# An antibody Fv against stage III sporulation protein D

Our target is stage III sporulation protein D, from Clostridia. The site we are looking at is mostly helical, a surface where charged side chains lie next to hydrophobic ones.

Here is the target: MDIRDRVLECAEYILRTGATVRGCAERFGVSKTTVHKDMRRRLPVIDRDMARRVGKVLEKNLEERHIRGGMATRRKYRGKEDESGPHE

And here is the starting Fv: VH: QVQLVQSGAEVKKPGASVKVSCKASGYTFTNYTIHWVRQAPGQGLEWMGYIDPNSGDTKYAQNFQDRVTMTRDTSISTAYMELSRLRSDDTAVYYCARGRRLFDPLDFMAYWGQGTTVTVSS VL: DIVMSQSPSSLSASVGDRVTITCKSSQSLKSVYNGKDFLAWYQQKPGKSPKLLIYWASTRESGVPDRFSGSGSGTDFTLTISSLQPEDFATYYCQQTYVGVTFGQGTKLEIK

In silico complex, binder last:
Amino acid sequence: MDIRDRVLECAEYILRTGATVRGCAERFGVSKTTVHKDMRRRLPVIDRDMARRVGKVLEKNLEERHIRGGMATRRKYRGKEDESGPHE
Amino acid sequence: QVQLVQSGAEVKKPGASVKVSCKASGYTFTNYTIHWVRQAPGQGLEWMGYIDPNSGDTKYAQNFQDRVTMTRDTSISTAYMELSRLRSDDTAVYYCARGRRLFDPLDFMAYWGQGTTVTVSS
Amino acid sequence: DIVMSQSPSSLSASVGDRVTITCKSSQSLKSVYNGKDFLAWYQQKPGKSPKLLIYWASTRESGVPDRFSGSGSGTDFTLTISSLQPEDFATYYCQQTYVGVTFGQGTKLEIK
């Protein structure tokens, strides 16, 4: 799949469904790091309006994750780094 | 044959809750999203939300966010919609509906249950 | 939220007439990667569940007569019944599924 097509398809999936980065990664068989880079770095270059809209969804997902108490690992990455992989 | 068979009519008082069931047959239950849609007497269709039966993940319409709970029991291929703190304007026919395509949580609704009338009156 | 506006709210027509119903969305429903529109049309007869007629704006669902057709793209969509039959008395709804789900308010079609 073309990188542009993957970025747009993932973005549209997030926008339509409210999917998290994890949900999108699982759906498209890619790493969370890839989805995060696709949405934060690649999407704004391809379609600025979609990037803004997807960003709102992802921001809302973070709030709802906190509210639902489904943040089992919420704080092992807080304030340390932006890498999605395991520490160390 | 795909079928969605809903539970029977309910009469409730204001402040109560109602739980409507939707039993699916004729397909693999966990492969398709179940939506809930209601229709007040003489009014249009109002989407309430969906559940992904595989994961149990839900998405609710904003107007119902604080009162609706959608669940499922995969062992009996049944989805449920529970609406709490009922008001008289919750009187409606409640439908479950299934998407057309595999693994599309917001697909068009090709299959519909027969509807469940819920009447909320003092 | 995407608002769906149908026009007209009600319509009377004779058997054999061509009927058009319009639906406008507050935002584009067009997919950014495949160009298809997340728009469907439903028919609902009194006391019955809705029936899917058209999906992807213009694709007829299996078993739907060819007198029903859908057209339009982006924000403006039309359902056309080319030769109205007595059994077409119903209420018609458009629906978007691009972000969440929104139905139009419905168009009641009465046969003269």
């Amino acid at each position: 799949m073309d990188i542009r097509d993957r970025v747009l398809e993932c973005a549209e999936y997030i926008l339509r469904t409210g999917a998290t980065v994890r949900g999108c990664a699982e759906r498209f068989g890619v790493s969370k790091t890839t989805v995060h880079k696709d949405m934060r770095r690649r999407l704004p270059v391809i379609d600025r309006d979609m990037a803004r809209r997807v960003g709102k969804v992802l921001e809302k997902n973070l709030e709802e994750r906190h509210i639902r108490g489904g943040m089992a690992t919420r704080r092992k990455y807080r304030g340390k780094e932006d890498e999605s992989g395991p520490h160390e | 044959q795909v079928q969605l068979v809903q539970s029977g009519a309910e009469v409730k008082k204001p402040g109560a809750s109602v739980k409507v069931s939707c039993k699916a047959s004729g397909y693999t239950f966990t492969n398709y999203t179940i939506h809930w849609v209601r229709q007040a007497p003489g009014q249009g269709l109002e989407w309430m939300g969906y559940i992904d039966p595989n994961s149990g993940d839900t998405k609710y319409a904003q107007n119902f966010q604080d009162r609706v709970t959608m669940t499922r029991d995969t062992s009996i291929s049944t989805a449920y919609m529970e609406l709490s703190r009922l008001r008289s304007d919750d009187t409606a026919v409640y439908y479950c509906a299934r998407g057309r395509r595999l693994f599309d949580p917001l697909d068009f609704m090709a299959y519909w249950g027969q509807g469940t009338t819920v009447t909320v009156s003092s | 939220d995407i608002v769906m506006s149908q026009s007209p709210s009600s319509l009377s027509a004779s058997v054999g007439d061509r009927v058009t119903i319009t639906c406008k969305s507050s935002q584009s429903l067009k997919s950014v990667y495949n160009g298809k529109d997340f728009l469907a049309w439903y028919q609902q007869k009194p006391g019955k569940s809705p029936k899917l007629l058209i999906y992807w704006a213009s694709t007829r669902e299996s078993g739907v007569p060819d007198r029903f057709s859908g057209s339009g793209s982006g924000t403006d969509f039309t359902l056309t019944i080319s030769s109205l039959q007595p059994e077409d008395f119903a209420t018609y709804y458009c629906q978007q599924t691009y972000v969440g789900v929104t139905f139009g308010q419905g168009t009641k079609l009465e046969i003269k």

Binder residues carry H: for the heavy chain or L: for the light chain, and target residues have no prefix. Numbering runs sequentially along each chain, without an antibody scheme. Every structure and binding effect here is computed, and none is measured in a laboratory.

At the start, CDR-L1, CDR-L3, CDR-H2 and CDR-H3 gather around the target's stretch from L8 to T17, with CDR-L1 also reaching M50 and R53. Each round mutates the best design so far, the template, and is compared with it.

## Round 1: L:Y33→V

According to the structural model, L:Y33→V greatly increases binding to the target. The tyrosine, in CDR-L1, lies against E9 and hydrogen-bonds to it. Valine gives up that bond but nestles among L8, E9 and E12, which suggests that a compact fit against the helix is worth more here. This variant becomes the template.

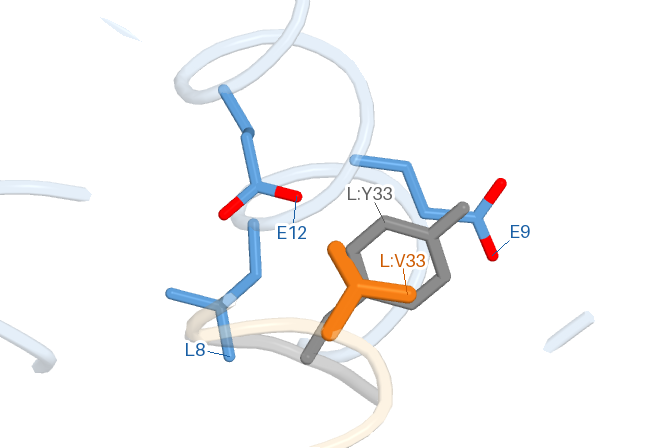
L:Y33→V is shown with the old side chain in gray, the new one in orange, and target residues L8, E9 and E12 in blue. Each close-up shows one of several predicted models, with close polar atoms joined by dashes; a bond that most other predictions lack is treated as absent in the text.

## Round 2: L:T97→D

Against the target, L:T97→D makes for a far worse predicted binder. This CDR-L3 threonine hydrogen-bonds to R16 through its backbone. You might expect an acid to suit a nearby arginine, yet the variant cannot be placed reliably, so we have no new contacts to explain the loss.

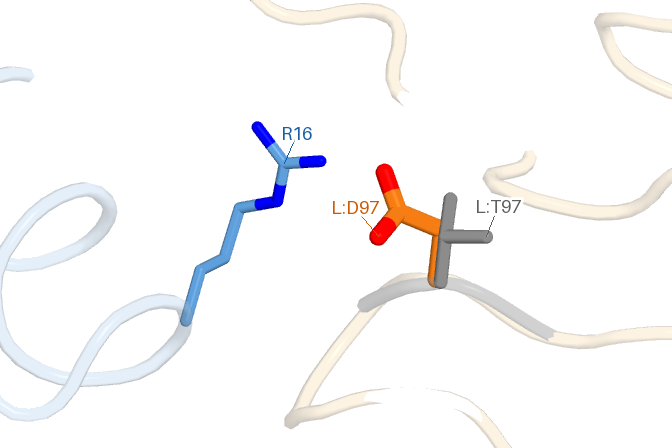
L:T97→D is laid onto the template's pose, beside target R16.

## Round 3: H:F103→W

Compared with the template, H:F103→W produces roughly equivalent predicted binding. Both residues hydrogen-bond to R27 through the CDR-H3 backbone, so the larger ring appears to add nothing. We keep the phenylalanine.

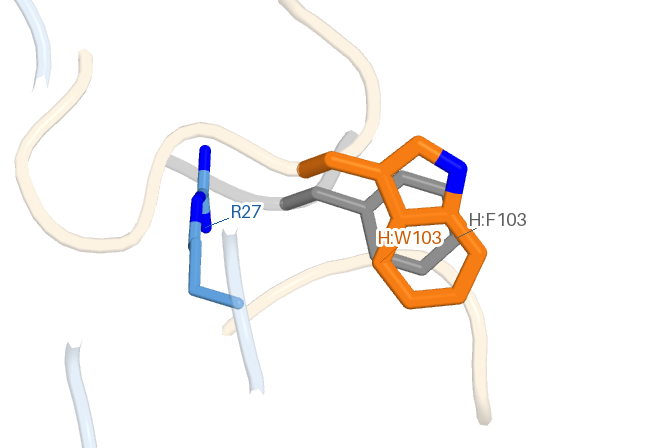
H:F103→W is shown with target R27.

## Round 4: H:D104→S/L:F38→Y

In the prediction, H:D104→S/L:F38→Y renders the binder far less sticky toward the target. In the template, H:D104 of CDR-H3 forms a salt bridge with R16, while L:F38 of CDR-L1 rests against E12 and R16. Serine removes the charge, tyrosine adds a hydroxyl, and no dependable arrangement emerges. Either mutation could be responsible.

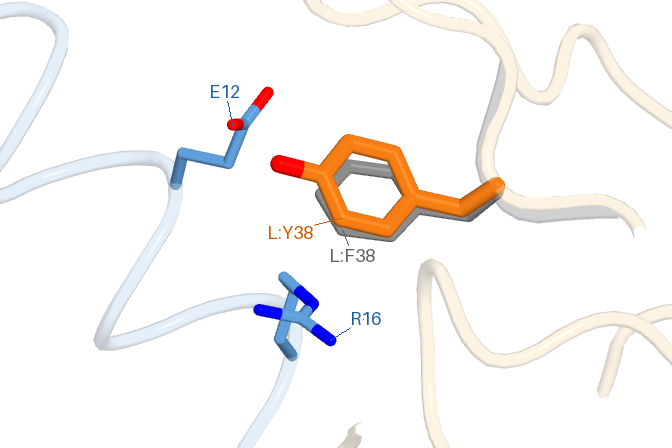
L:F38→Y is laid onto the template's pose, with target E12 and R16.

## Round 5: H:Y50→D/H:D104→L

According to the model, H:Y50→D/H:D104→L sharply decreases binding. H:Y50, in CDR-H2, only grazes T17, and aspartate there makes no lasting contact. Leucine at H:104 loses the salt bridge to R16 and merely brushes R27. The binder shifts, and H:P105 gains a backbone hydrogen bond to R16. The missing bridge is a plausible cause, although we cannot separate the two mutations.

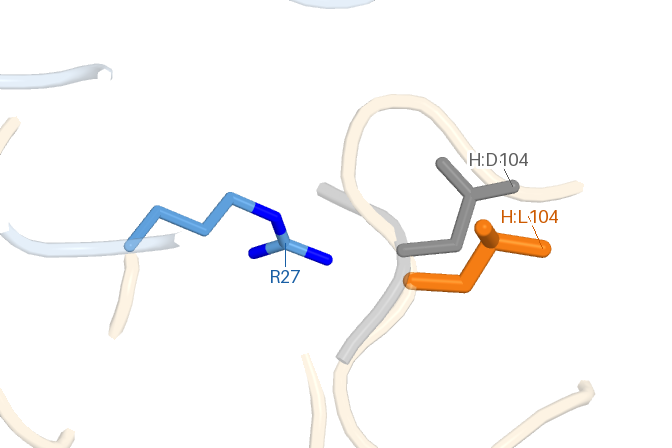
H:D104→L is shown near target R27, with the old binder laid onto the new pose.

## Round 6: L:F38→R

L:F38→R makes for a much worse binder in the computation. Phenylalanine lies against both E12 and R16. Arginine keeps only the contact with R16 and brings its own positive charge close to it, so repulsion is the likely problem.

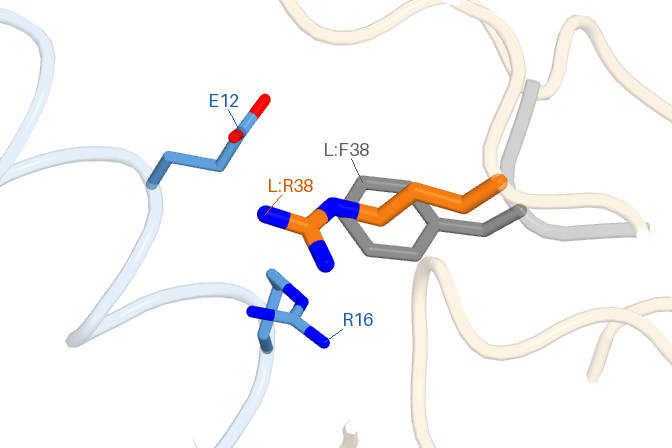
L:F38→R is shown with target E12 and R16.

## Round 7: L:G100→W

Set against the template, L:G100→W produces looser predicted binding. This CDR-L3 glycine makes a backbone-to-backbone hydrogen bond with R16. Tryptophan keeps that bond and adds contact with T17, so the contacts do not explain the result. Perhaps the loop needs glycine's small size or flexibility.

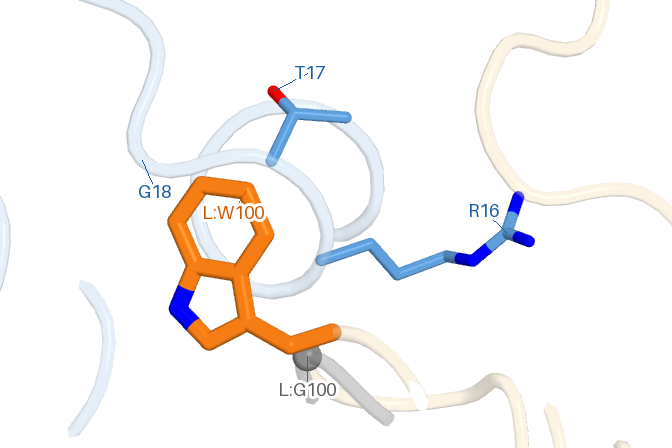
L:G100→W is shown with target R16, T17 and G18.

## Round 8: L:S31→I

As modelled, L:S31→I renders the binder much less sticky. Serine in CDR-L1 hydrogen-bonds to E12, which an isoleucine side chain cannot do. The binder adopts a different pose, with the isoleucine against E9 and F28. We can infer that the small polar residue helps hold this loop in register.

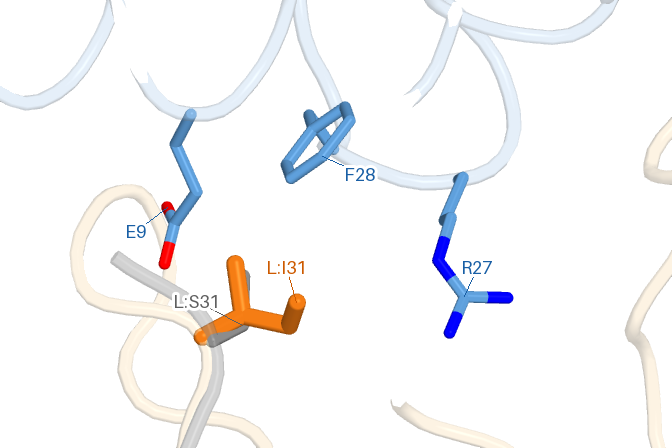
L:S31→I is shown with target E9, R27 and F28, the old binder laid onto the new pose.

## Round 9: H:L106→D

The model says that H:L106→D greatly decreases binding. This CDR-H3 leucine covers R16 and T17, and its backbone hydrogen-bonds to R16. With aspartate, the binder finds no convincing position. The site probably wants a nonpolar surface here, even with an arginine so close.

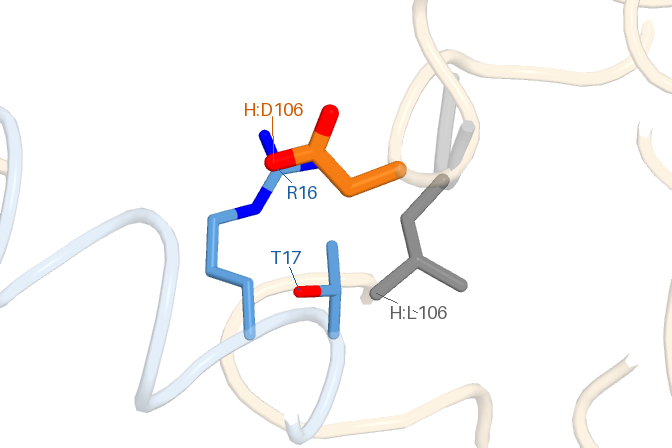
H:L106→D is laid onto the template's pose, with target R16 and T17.

## Round 10: L:S31→Y/L:V33→R

Against the target, L:S31→Y/L:V33→R makes for a far worse predicted binder. The serine bonds to E12 and the valine fits among L8, E9 and E12, whereas the variant's placement is uncertain. Two bulky side chains may crowd CDR-L1 against the helix, outweighing any attraction between arginine and the glutamates.

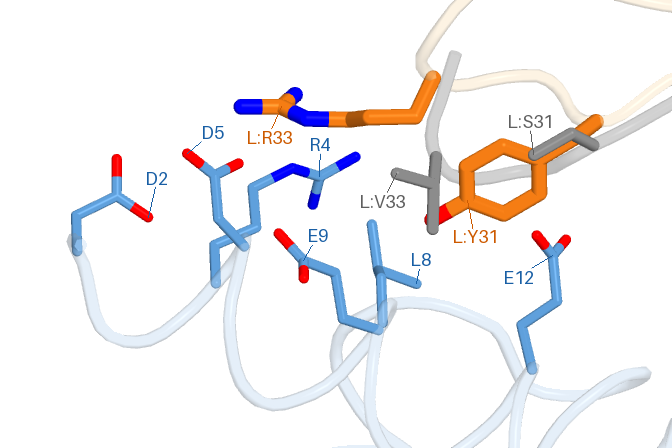
L:S31→Y/L:V33→R is laid onto the template's pose, with target D2, R4, D5, L8, E9 and E12.

## Round 11: H:L106→Y/L:Y98→F

Compared with the template, H:L106→Y/L:Y98→F produces much looser computed binding. Tyrosine at H:106 keeps the backbone bond to R16 but loses leucine's packing against R16 and T17. In CDR-L3, phenylalanine still touches E12, L15 and R16 and gains a backbone bond to R16, but it lacks the hydroxyl that bonds to E12.

The pose shifts too. H:F103 loses its bond to R27, L:Q27 loses its bond to R53, and L:V99 leaves L15. The disturbance seems to spread across the interface, though we cannot say which mutation starts it.

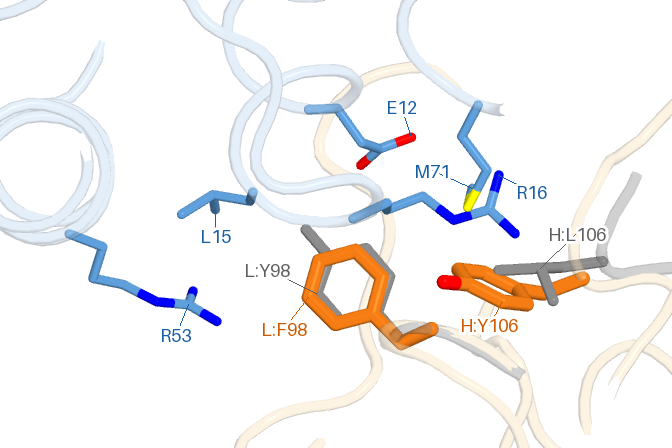
H:L106→Y/L:Y98→F is shown with target E12, L15, R16, R53 and M71, the old binder laid onto the new pose.

## Round 12: L:Q27→E/L:Y98→K

L:Q27→E/L:Y98→K is predicted to render the binder far less sticky. The glutamine in CDR-L1 hydrogen-bonds to R53, while glutamate hardly reaches it despite the opposite charge. Lysine gives up tyrosine's bond to E12 and its broad contact with E12, L15 and R16, and only skims R16. L:V32 also parts from L8, and L:V99 from L15. Losing the ring may well loosen its neighbours, but that mutation is not tested alone.

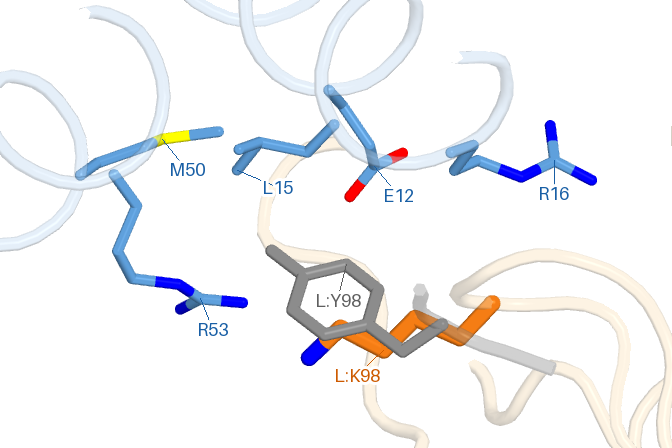
L:Y98→K is shown with target E12, L15, R16, M50 and R53.

## Round 13: H:F103→G/L:V32→I

According to the structural model, H:F103→G/L:V32→I increases binding. Glycine keeps the backbone bond to R27. Isoleucine in CDR-L1, like valine, sits against L8, E12 and M50 with a backbone bond to E12. Since the partners are unchanged, the contacts do not settle the cause: the extra carbon may fill the patch better, or glycine may let CDR-H3 relax. Both mutations go into the new template.

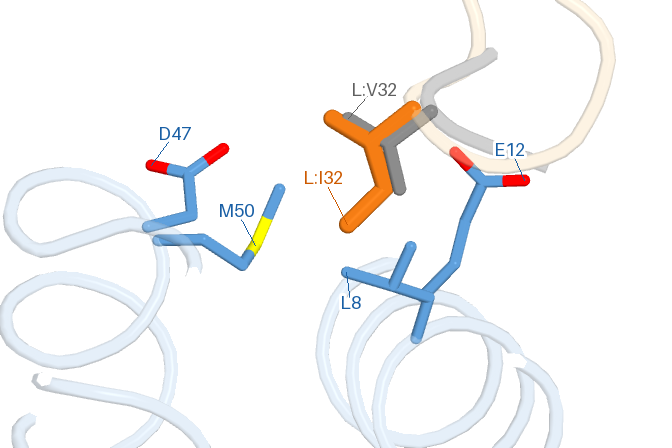
L:V32→I is shown with target L8, E12, D47 and M50.

## Round 14: L:Q27→K

Against the target, L:Q27→K makes for an essentially unchanged binder in the prediction. A hydrogen bond to R53 gives way to a positive charge near that arginine. That sounds costly, but this contact may be exposed enough for water to soften the repulsion. The template keeps its glutamine.

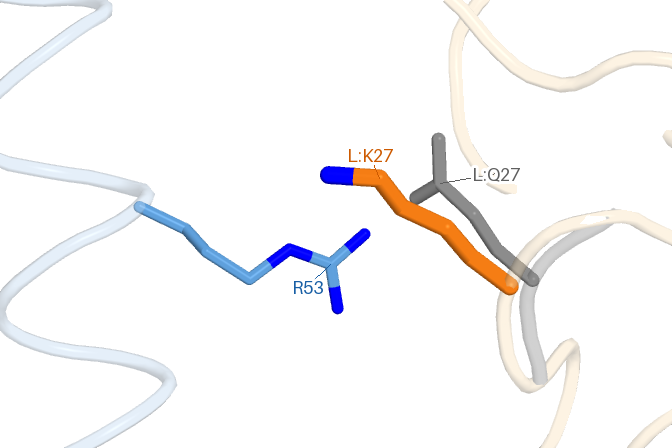
L:Q27→K is shown with target R53.

## Round 15: L:T97→Y

Relative to the template, L:T97→Y produces looser modelled binding. The backbone bond to R16 survives, and L:Y98 gains one as well. However, H:P105 loses contact with Y13, L:F38 loses contact with E12, and the positive H:R101 comes close to R16. The bulky ring appears to rearrange the surrounding loops.

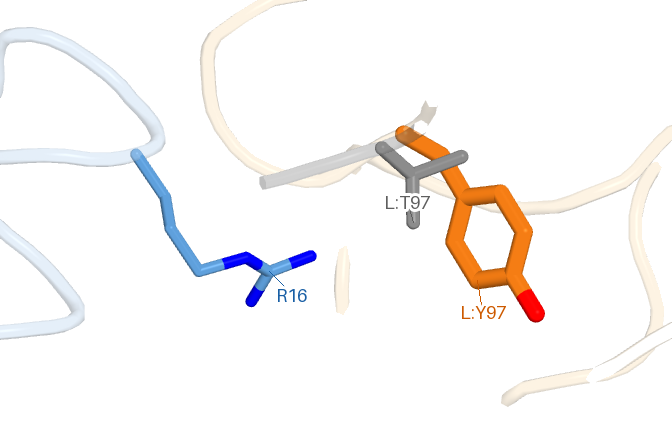
L:T97→Y is shown with target R16.

## Round 16: L:S31→A/L:V33→Y

In the computation, L:S31→A/L:V33→Y renders the binder much less sticky. Alanine lacks the hydroxyl that bonds to E12, and tyrosine replaces the valine tucked among L8, E9 and E12. No trustworthy complex results. Round 1 already argues against this tyrosine, so we cannot tell how much the alanine adds.

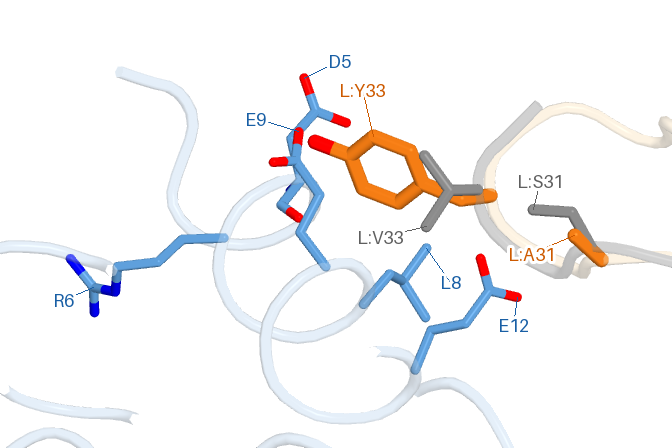
L:S31→A/L:V33→Y is laid onto the template's pose, with target D5, R6, L8, E9 and E12.

## Round 17: L:F38→V

According to the model, L:F38→V decreases binding. Where phenylalanine spans E12 and R16, valine makes only glancing contact with R16, and H:P105 comes away from Y13. Valine is hydrophobic but seems too short for this space.

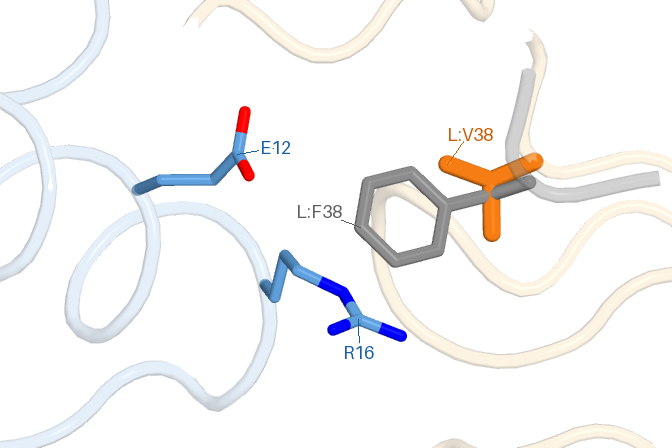
L:F38→V is shown with target E12 and R16.

## Round 18: L:V33→Y/L:F38→L

L:V33→Y/L:F38→L makes for a far worse predicted binder. It replaces both the compact valine against L8, E9 and E12 and the flat ring against E12 and R16, and the variant's position is left in doubt. Rounds 1 and 17 suggest that both mutations could contribute, in unknown shares.

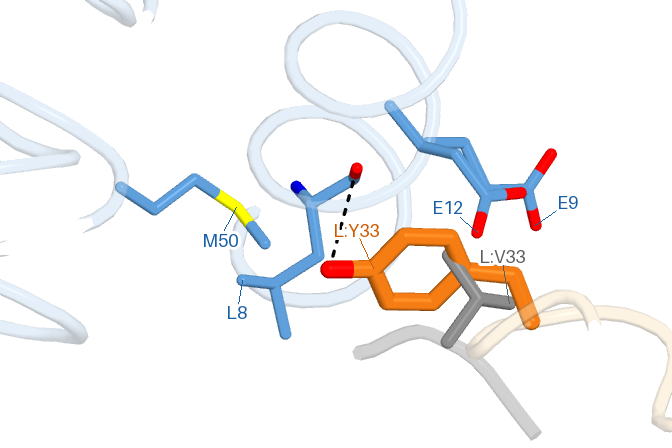
L:V33→Y is shown with target L8, E9, E12 and M50.

## H:F103→G/L:V32→I/L:Y33→V

The best design overall is the template from round 13, which is predicted to bind far better than the start and has a confidently modelled interface.

Here is its sequence: VH: QVQLVQSGAEVKKPGASVKVSCKASGYTFTNYTIHWVRQAPGQGLEWMGYIDPNSGDTKYAQNFQDRVTMTRDTSISTAYMELSRLRSDDTAVYYCARGRRLGDPLDFMAYWGQGTTVTVSS VL: DIVMSQSPSSLSASVGDRVTITCKSSQSLKSIVNGKDFLAWYQQKPGKSPKLLIYWASTRESGVPDRFSGSGSGTDFTLTISSLQPEDFATYYCQQTYVGVTFGQGTKLEIK

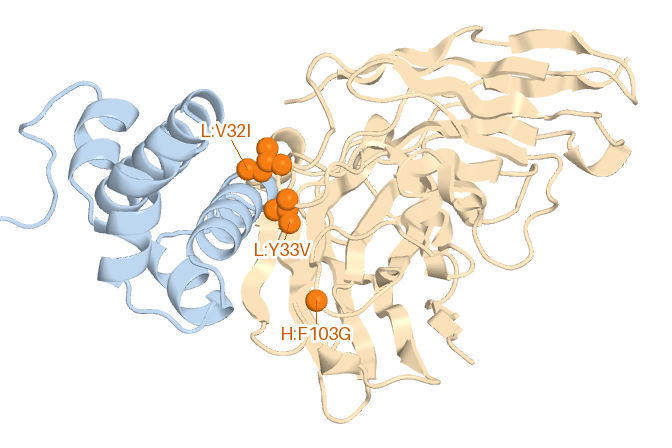
The whole final complex is shown with the target in pale blue, the binder in pale orange, and the changes H:F103→G/L:V32→I/L:Y33→V as orange spheres.

So what does this target want? The predictions favor a binder built around E12 and R16. On the E12 side, they favor a small hydrogen-bonding serine at L:31, tyrosine at L:98, and branched hydrophobic residues at L:32 and L:33 to meet the patch around L8. Valine at L:33 is the only gain traced to a single mutation.

Around R16, they favor phenylalanine at L:38, leucine at H:106, and threonine at L:97 and glycine at L:100, both of which bond through the backbone. The salt bridge from H:D104 also looks worth keeping, although it is only ever removed alongside another mutation. H:103 and L:27 appear more tolerant.

The predictions disfavor bulk at L:31, L:33, L:97 and L:100, and a short or positive side chain at L:38. They also caution against adding a charge simply because its opposite is nearby: aspartate at L:97 or H:106 fares badly despite R16. On this charged helix, they favor side chains that fit closely and preserve the hydrogen bonds to E12 and R16.